The starting design is a 68-residue helical minibinder that rests its second and fourth helices against loops and strands of a bacterial glycolipid-binding domain-containing protein.

Starting design: GDEEEMERIVELAKERGRLQKMLKGAHEFIKRMRAEGNEAAVEELVRRASLHLDPQRRARLERVVAKA

Target: MVATALWRRLDTPGHDACRLEQCGSGWRIEGTAVFRRKEGPASIAYRVECGADWKTVRGDVRGFLGSRPIEYLIVRQGTEWTLNGEVVHGLDHLVDLDLGFTPATNLQQLRRVPIAQGCAAHIAVAWLDAETGELTELDQRYARRGETTFWYEAPSARYEGLLELAPDGFIQHYPTLWKAEQ

Folding the sequences together gives this model.
Amino acid sequence: MVATALWRRLDTPGHDACRLEQCGSGWRIEGTAVFRRKEGPASIAYRVECGADWKTVRGDVRGFLGSRPIEYLIVRQGTEWTLNGEVVHGLDHLVDLDLGFTPATNLQQLRRVPIAQGCAAHIAVAWLDAETGELTELDQRYARRGETTFWYEAPSARYEGLLELAPDGFIQHYPTLWKAEQ
Amino acid sequence: GDEEEMERIVELAKERGRLQKMLKGAHEFIKRMRAEGNEAAVEELVRRASLHLDPQRRARLERVVAKA
């Protein structure tokens, strides 16, 4: 085990606990998000494994959304993504899995793409919508403002804000959405 | 036939949450049409489906077309 985080959701009652571990030459985050939804509470266990280069190898998302069970096994082999054994077309240029219901996966993206202070990077990711079970491309821009701060934009999600990271690279504050608990 | 298959794909393009199924159907249709030398059908599918897709989803369909 290398690092842990506990987040409180800011937009609805909810919490998320996550850990980062080194696995062989690669890395794994593993956690559980629980939160209120209008259609019933969510309880989602997730695991995302990466190689030494921080590119996604697989994701495992299981739990429920209200009365509906969900199970998504995502695999990236070469440039090909599969979801529950089915090829996901059109995403061959993407190398990061992003889970929309947790702030856990930003760590992997920023470990893969080092950004110097005063510099910015565009990072497009394979974004999982847990409600629909679809992977879509999410375009993002990170601009590093300080040692632990990044101005973050995701225009298609109509979101921007100043992300704060803990020293281990997990989110400390994701404005309006998540805040780390101590 | 081909028209009915194209209509099914286009109907899927209208629905949120059906993108993966739509793209799978499009990929299979495009491969078959190209094996038959029917690029006109590929162009028509893209035109009709794209009417119901936002710019990001249109770009994704175009990537599928280019690779298929």

The structures and binding effects described here may be plausible, but all are computed and none is measured.

From binder helix 2, Leu19 makes a backbone hydrogen bond to target Glu134, Gln20 touches Val88, Lys24 pairs with Glu86, and His27 lies against His89. From helix 4, Arg60 hydrogen-bonds to the target backbone, Val64 touches His89, and Arg63 and Lys67 form salt bridges with Glu137 and Asp92. Throughout, residues numbered above 68 are the target's and the rest are the binder's. Each round mutates the parent, meaning the best design so far, and only an improvement replaces it.

Round 1 puts methionine in place of Gln56, which grazes target Glu137 and Asp139 from helix 4. Predicted affinity is lower. Methionine lies more closely against both acids, but its nonpolar side chain is probably a poor partner for them.

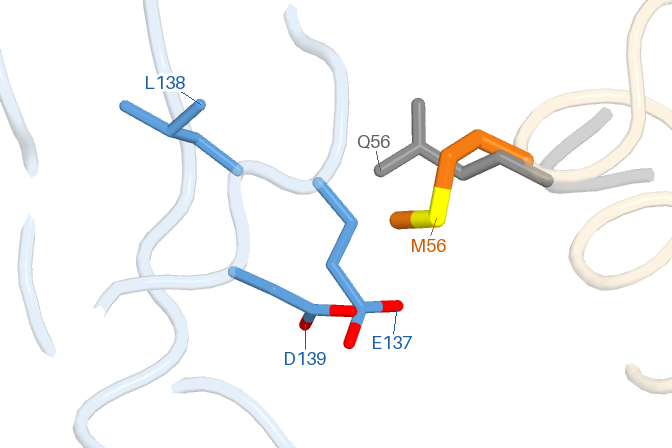
Methionine (orange) in place of Gln56 (gray), with target Glu137, Leu138 and Asp139 in blue. In every panel, a dashed line is a polar contact in that particular model; the text goes by what most predictions agree on, which may be fewer bonds.

Round 2 tries arginine in place of Lys67, the salt-bridge partner of target Asp92. Computed binding goes down sharply. The binder can no longer be placed reliably, so no contacts are available to explain the cost of a mutation that preserves charge.

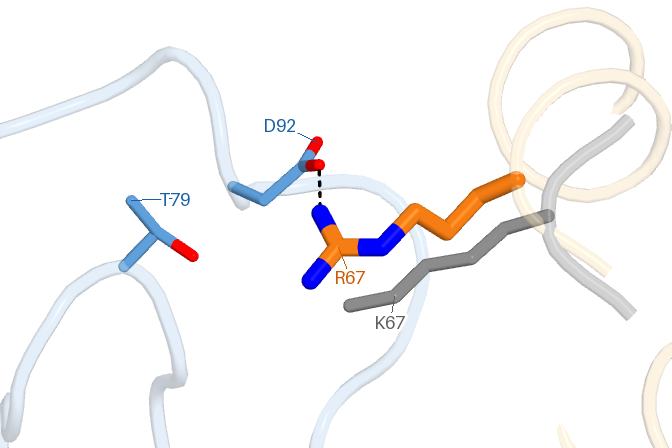
Arginine in place of Lys67, with target Thr79 and Asp92.

Round 3 puts glutamine in place of Arg60, which hydrogen-bonds to the backbone of target His89 and Leu135 and touches Gly90 and Leu91. The variant is a far better predicted binder and becomes the parent. Glutamine keeps those contacts. Elsewhere, binder Gly17 gains a backbone bond to Glu134 and Leu19 settles against Glu134 and Thr136, while Arg63 loses its bond to Gly90. A shorter, neutral side chain may satisfy the same backbone groups while letting the binder seat more closely.

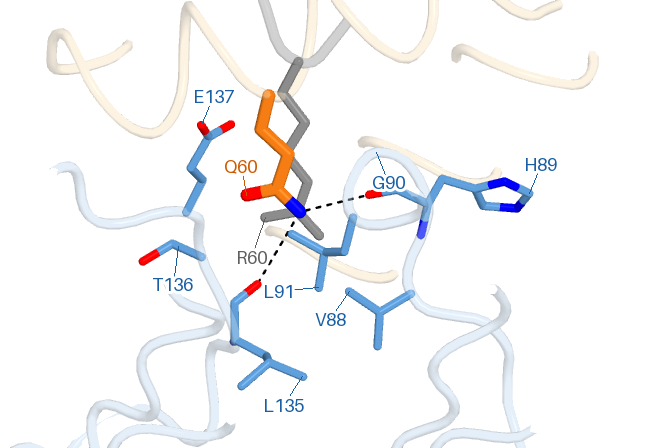
Glutamine in place of Arg60, with target His89, Gly90, Leu91 and Leu135.

Round 4 combines histidine in place of Gly17, in the loop before helix 2, with valine in place of Gln56. In the parent, the glycine backbone bonds to target Glu134 and the glutamine to Thr136. Predicted affinity is much lower, and the binding mode is uncertain. The loop may need glycine's flexibility, or valine may suit the helix poorly, but the effects cannot be separated.

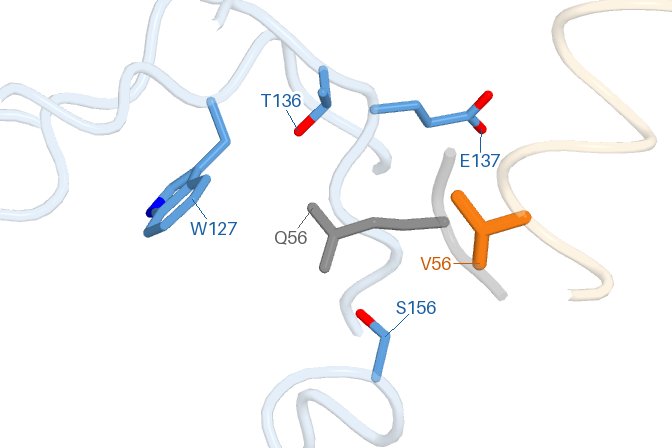
Valine in place of Gln56, with target Trp127, Thr136, Glu137 and Ser156.

Round 5 introduces phenylalanine in place of Leu19, which lies on target Glu134 and Thr136, and isoleucine in place of Gln60, which bonds to the backbone of His89 and Leu135. The pair is expected to reduce affinity greatly, and no dependable complex emerges. Isoleucine's side chain cannot form hydrogen bonds, a possible cause that this round does not isolate.

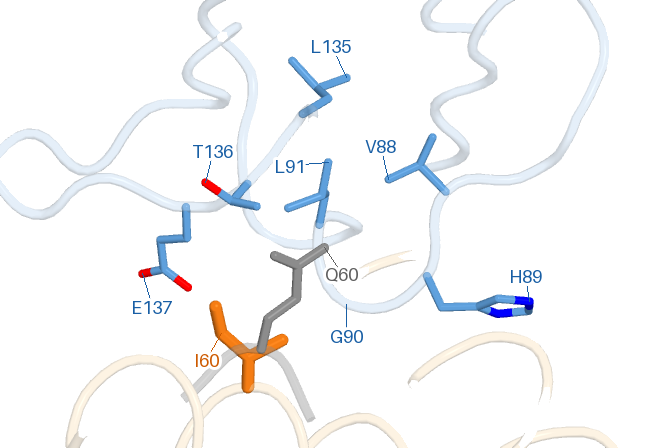
Isoleucine in place of Gln60, with target His89, Gly90, Leu135 and Glu137.

Round 6 again puts phenylalanine in place of Leu19, now with asparagine in place of Gln20, which bonds to the backbone of target Leu83 and Glu86 and touches Leu83 and Val88. Computed binding goes up, and both mutations pass into the parent. Phe19 retains leucine's contacts with Glu134 and Thr136, while Asn20 stays against Val88 and bonds instead to the Leu135 backbone. Binder Arg57 and Gln60 lose touch with Thr136 and Leu91, respectively. The ring may cover the target strand better, and the shorter amide may fit its edge, but neither can take sole credit.

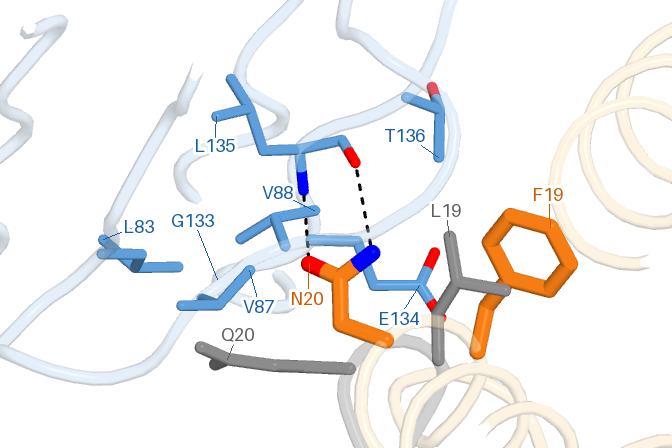
Phenylalanine in place of Leu19 and asparagine in place of Gln20, with target Val88, Glu134, Leu135 and Thr136.

Round 7 tests asparagine in place of Arg63, which touches target Gly90, hydrogen-bonds to His93 and pairs with Glu137. This is a poorer predicted binder. Asparagine bonds to the Gly90 backbone, apparently too little to repay the loss of arginine's reach and charge.

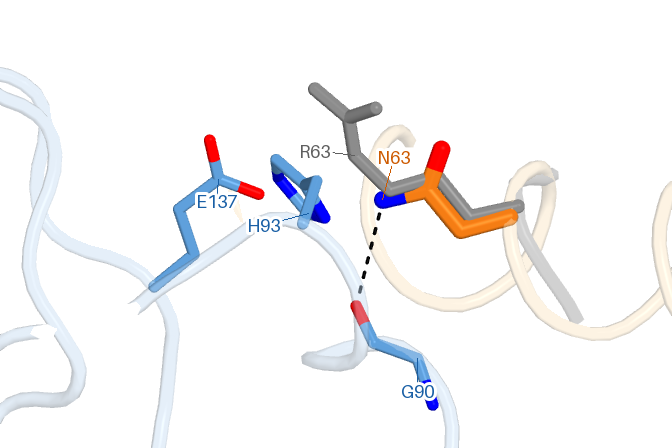
Asparagine in place of Arg63, with target Gly90, His93 and Glu137.

Round 8 puts threonine in place of Lys24 and histidine in place of Lys67, the partners of target Glu86 and Asp92. Predicted affinity is about the same, so the parent stays. Threonine only brushes Val87 and His89, and histidine finds no lasting contact. These salt bridges may contribute little net energy, as is common where water competes for the charges.

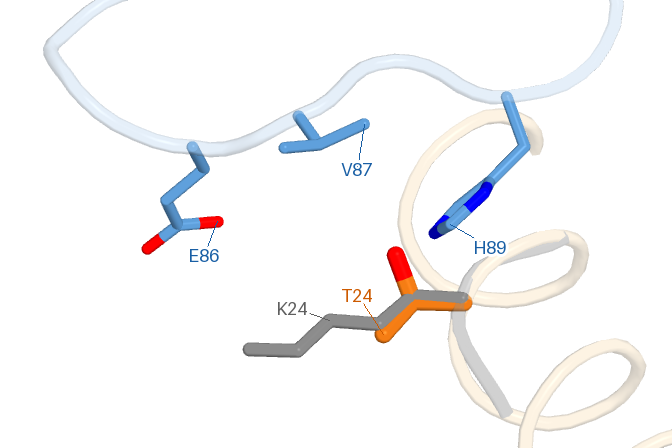
Threonine in place of Lys24, with target Glu86, Val87 and His89.

Round 9 tries arginine in place of Asn20, which touches target Val88 and bonds to the Leu135 backbone. Computed binding falls steeply. Arginine trades both contacts for a salt bridge with Glu86, and binder Leu23 and Gln56 leave His89 and Glu137. The long side chain probably cannot fit where asparagine sits.

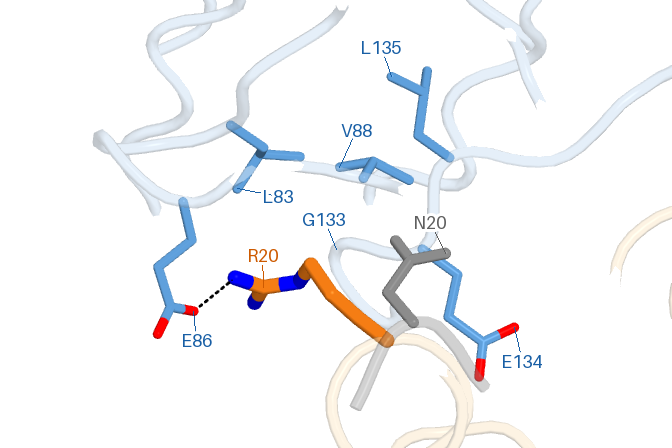
Arginine in place of Asn20, with target Glu86, Val88 and Leu135.

Round 10 pairs phenylalanine in place of Arg18, a loop residue whose backbone bonds to target Glu134, with aspartate in place of Arg63, the partner of His93 and Glu137. The result is a much poorer predicted binder with no trustworthy placement. Repulsion between aspartate and Glu137 is plausible, though the loop mutation may also contribute.

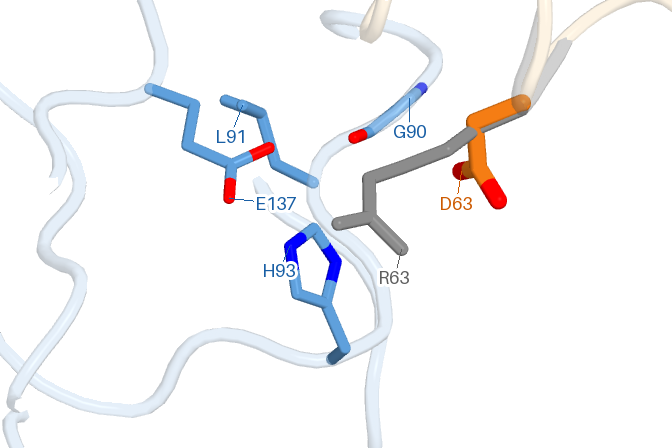
Aspartate in place of Arg63, laid onto the parent's pose, with target Gly90, Leu91, His93 and Glu137.

Round 11 puts isoleucine in place of Phe19, which covers target Glu134 and Thr136. Predicted affinity is far lower. Isoleucine holds on to Glu134 but misses Thr136, and binder Arg16, Leu23 and Gln56 also lose contacts. A compact, branched side chain seems unable to span the strand as the ring does.

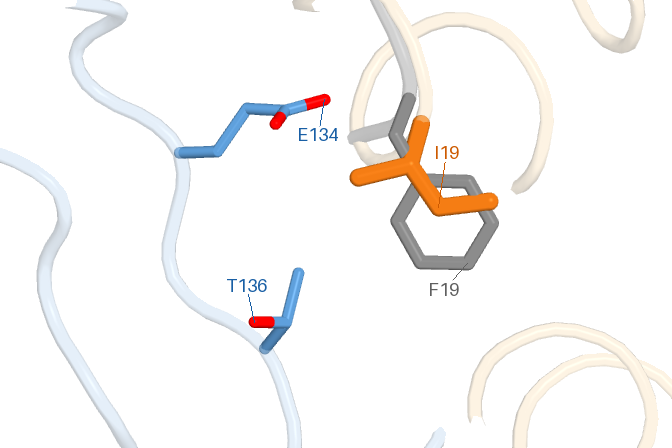
Isoleucine in place of Phe19, with target Glu134 and Thr136.

Round 12 introduces arginine in place of Gly17, whose backbone bonds to target Glu134. The mutation is expected to reduce affinity. Arg17 takes over the Thr132 contact from binder Arg16, and the backbone bonds from positions 17 and 18 to Glu134 disappear. Glycine probably permits a loop shape that points these backbone groups at the acid.

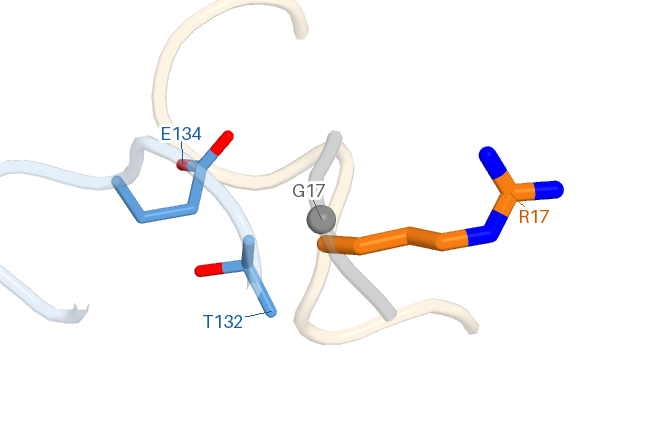
Arginine in place of Gly17, with target Thr132 and Glu134.

Round 13 returns to arginine in place of Lys67, which still lies against target Asp92 and pairs with it. Computed binding is essentially unchanged, and lysine is kept. Arginine preserves the salt bridge. The contrast with round 2 suggests that this mutation's effect depends on the rest of the interface.

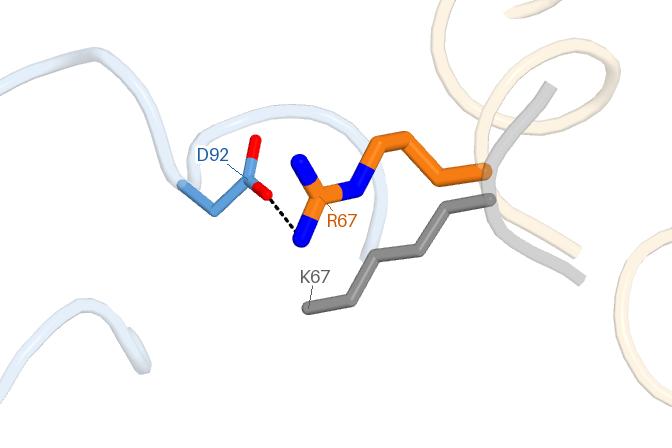
Arginine in place of Lys67, with target Asp92.

Round 14 tests tyrosine in place of His27, which leans on target His89. Predicted affinity holds about level, leaving the parent as it is. Tyrosine makes the same contact, so either ring appears to serve.

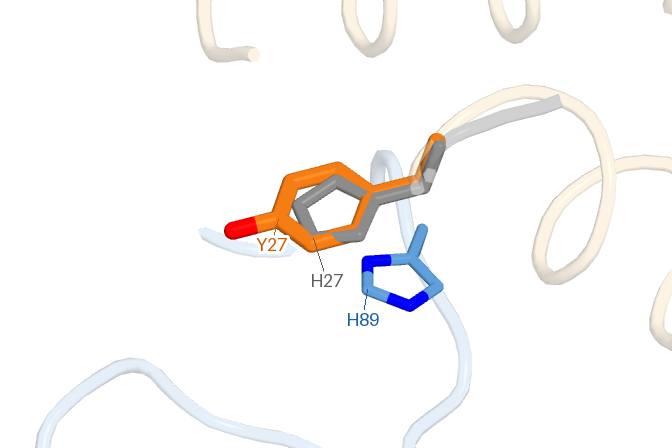
Tyrosine in place of His27, with target His89.

Round 15 puts glutamate in place of both Arg18, whose backbone bonds to target Glu134, and Val64, which touches His89. Computed binding goes down a long way. Both contacts survive, although binder Asn20 loses Val88. Added negative charge is probably unwelcome on this acidic surface, but each mutation's share is unknown.

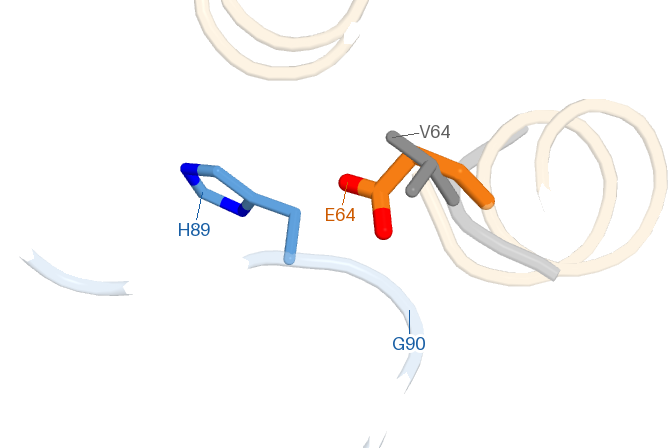
Glutamate in place of Val64, with target His89 and Gly90.

Round 16 tries methionine in place of Phe19, the ring over target Glu134 and Thr136. The variant is a far poorer predicted binder. Methionine keeps the backbone bond and reaches Thr136 but no longer lies against Glu134, and binder Asn20 shifts from Val88 to Glu134. A flexible chain may lack the broad, flat face that steadies this region.

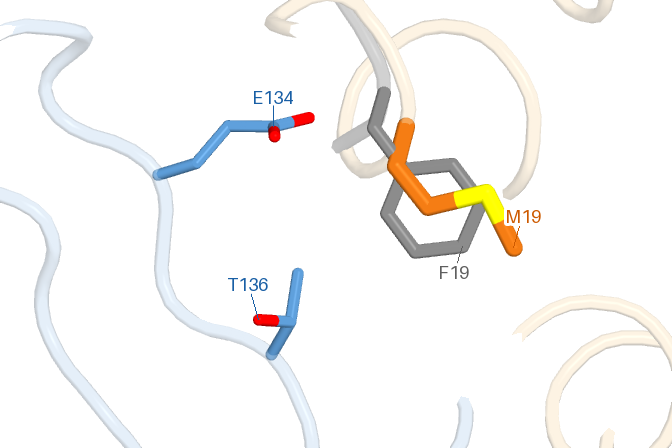
Methionine in place of Phe19, with target Glu134 and Thr136.

Round 17 combines arginine in place of Gln56, now against target Glu137, with isoleucine in place of Gln60, now bonded to the backbone of His89 and Glu137. Predicted affinity is lower. Arg56 bonds to Thr136 and the Glu137 backbone and touches Ser156, whereas Ile60 merely rests on Glu137, and binder Arg63 loses its bond to His93. The new bonds may not offset those lost at position 60, though neither mutation is tested alone.

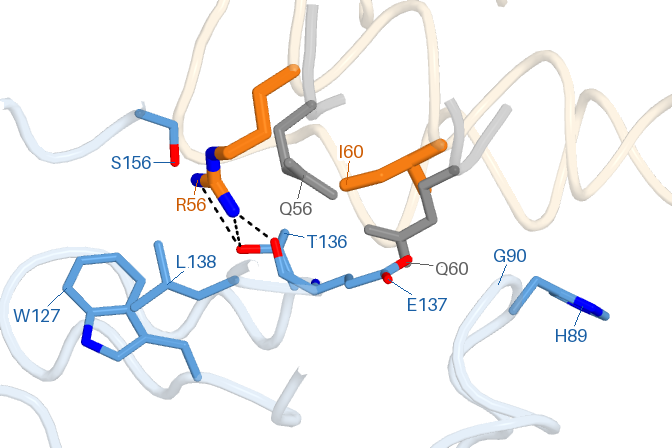
Arginine in place of Gln56 and isoleucine in place of Gln60, with target His89, Thr136, Glu137 and Ser156.

Round 18 puts valine in place of Asn20, which meets target Val88 and the Leu135 backbone, and leucine in place of His27, which meets His89. Together they are expected to reduce affinity severely. The Val88 and His89 contacts persist, but the hydrogen bond to Leu135 is gone. That loss is a likely cause, as in round 9, although removing the ring at position 27 may also matter.

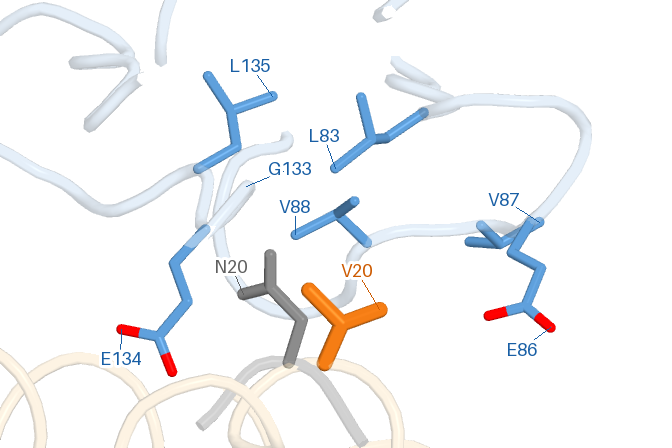
Valine in place of Asn20, with target Leu83, Val88 and Leu135.

The best design overall comes from round 6. It carries Phe19, Asn20 and Gln60, and its predicted affinity is far higher than that of the starting design.

Final design: GDEEEMERIVELAKERGRFNKMLKGAHEFIKRMRAEGNEAAVEELVRRASLHLDPQRRAQLERVVAKA

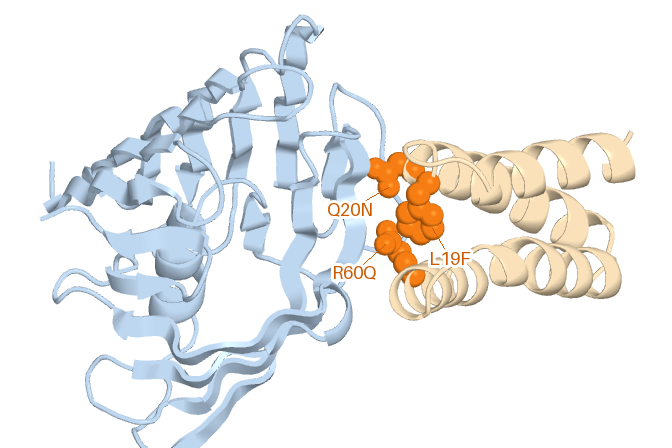
The final complex, with the target pale blue, the binder pale orange and the side chains that differ from the start as orange spheres.

The predictions favor a binder that grips both the target loop around His89 and the strand from Glu134 to Glu137. Neutral amides that hydrogen-bond to the target backbone suit binder positions 20 and 60, asparagine and glutamine respectively. Position 19 does best with a phenylalanine ring across Glu134 and Thr136, position 17 with glycine in the loop that meets Glu134, and position 63 with arginine reaching His93 and Glu137. Positions 24 and 67 appear more tolerant in the final design, and position 27 accepts histidine or tyrosine. The predictions argue against isoleucine or methionine at 19, arginine at 17 or 20, and methionine at 56. Less certainly, because the evidence comes from paired mutations, they also disfavor nonpolar replacements at 20 and 60 and new acidic side chains facing this already acidic site.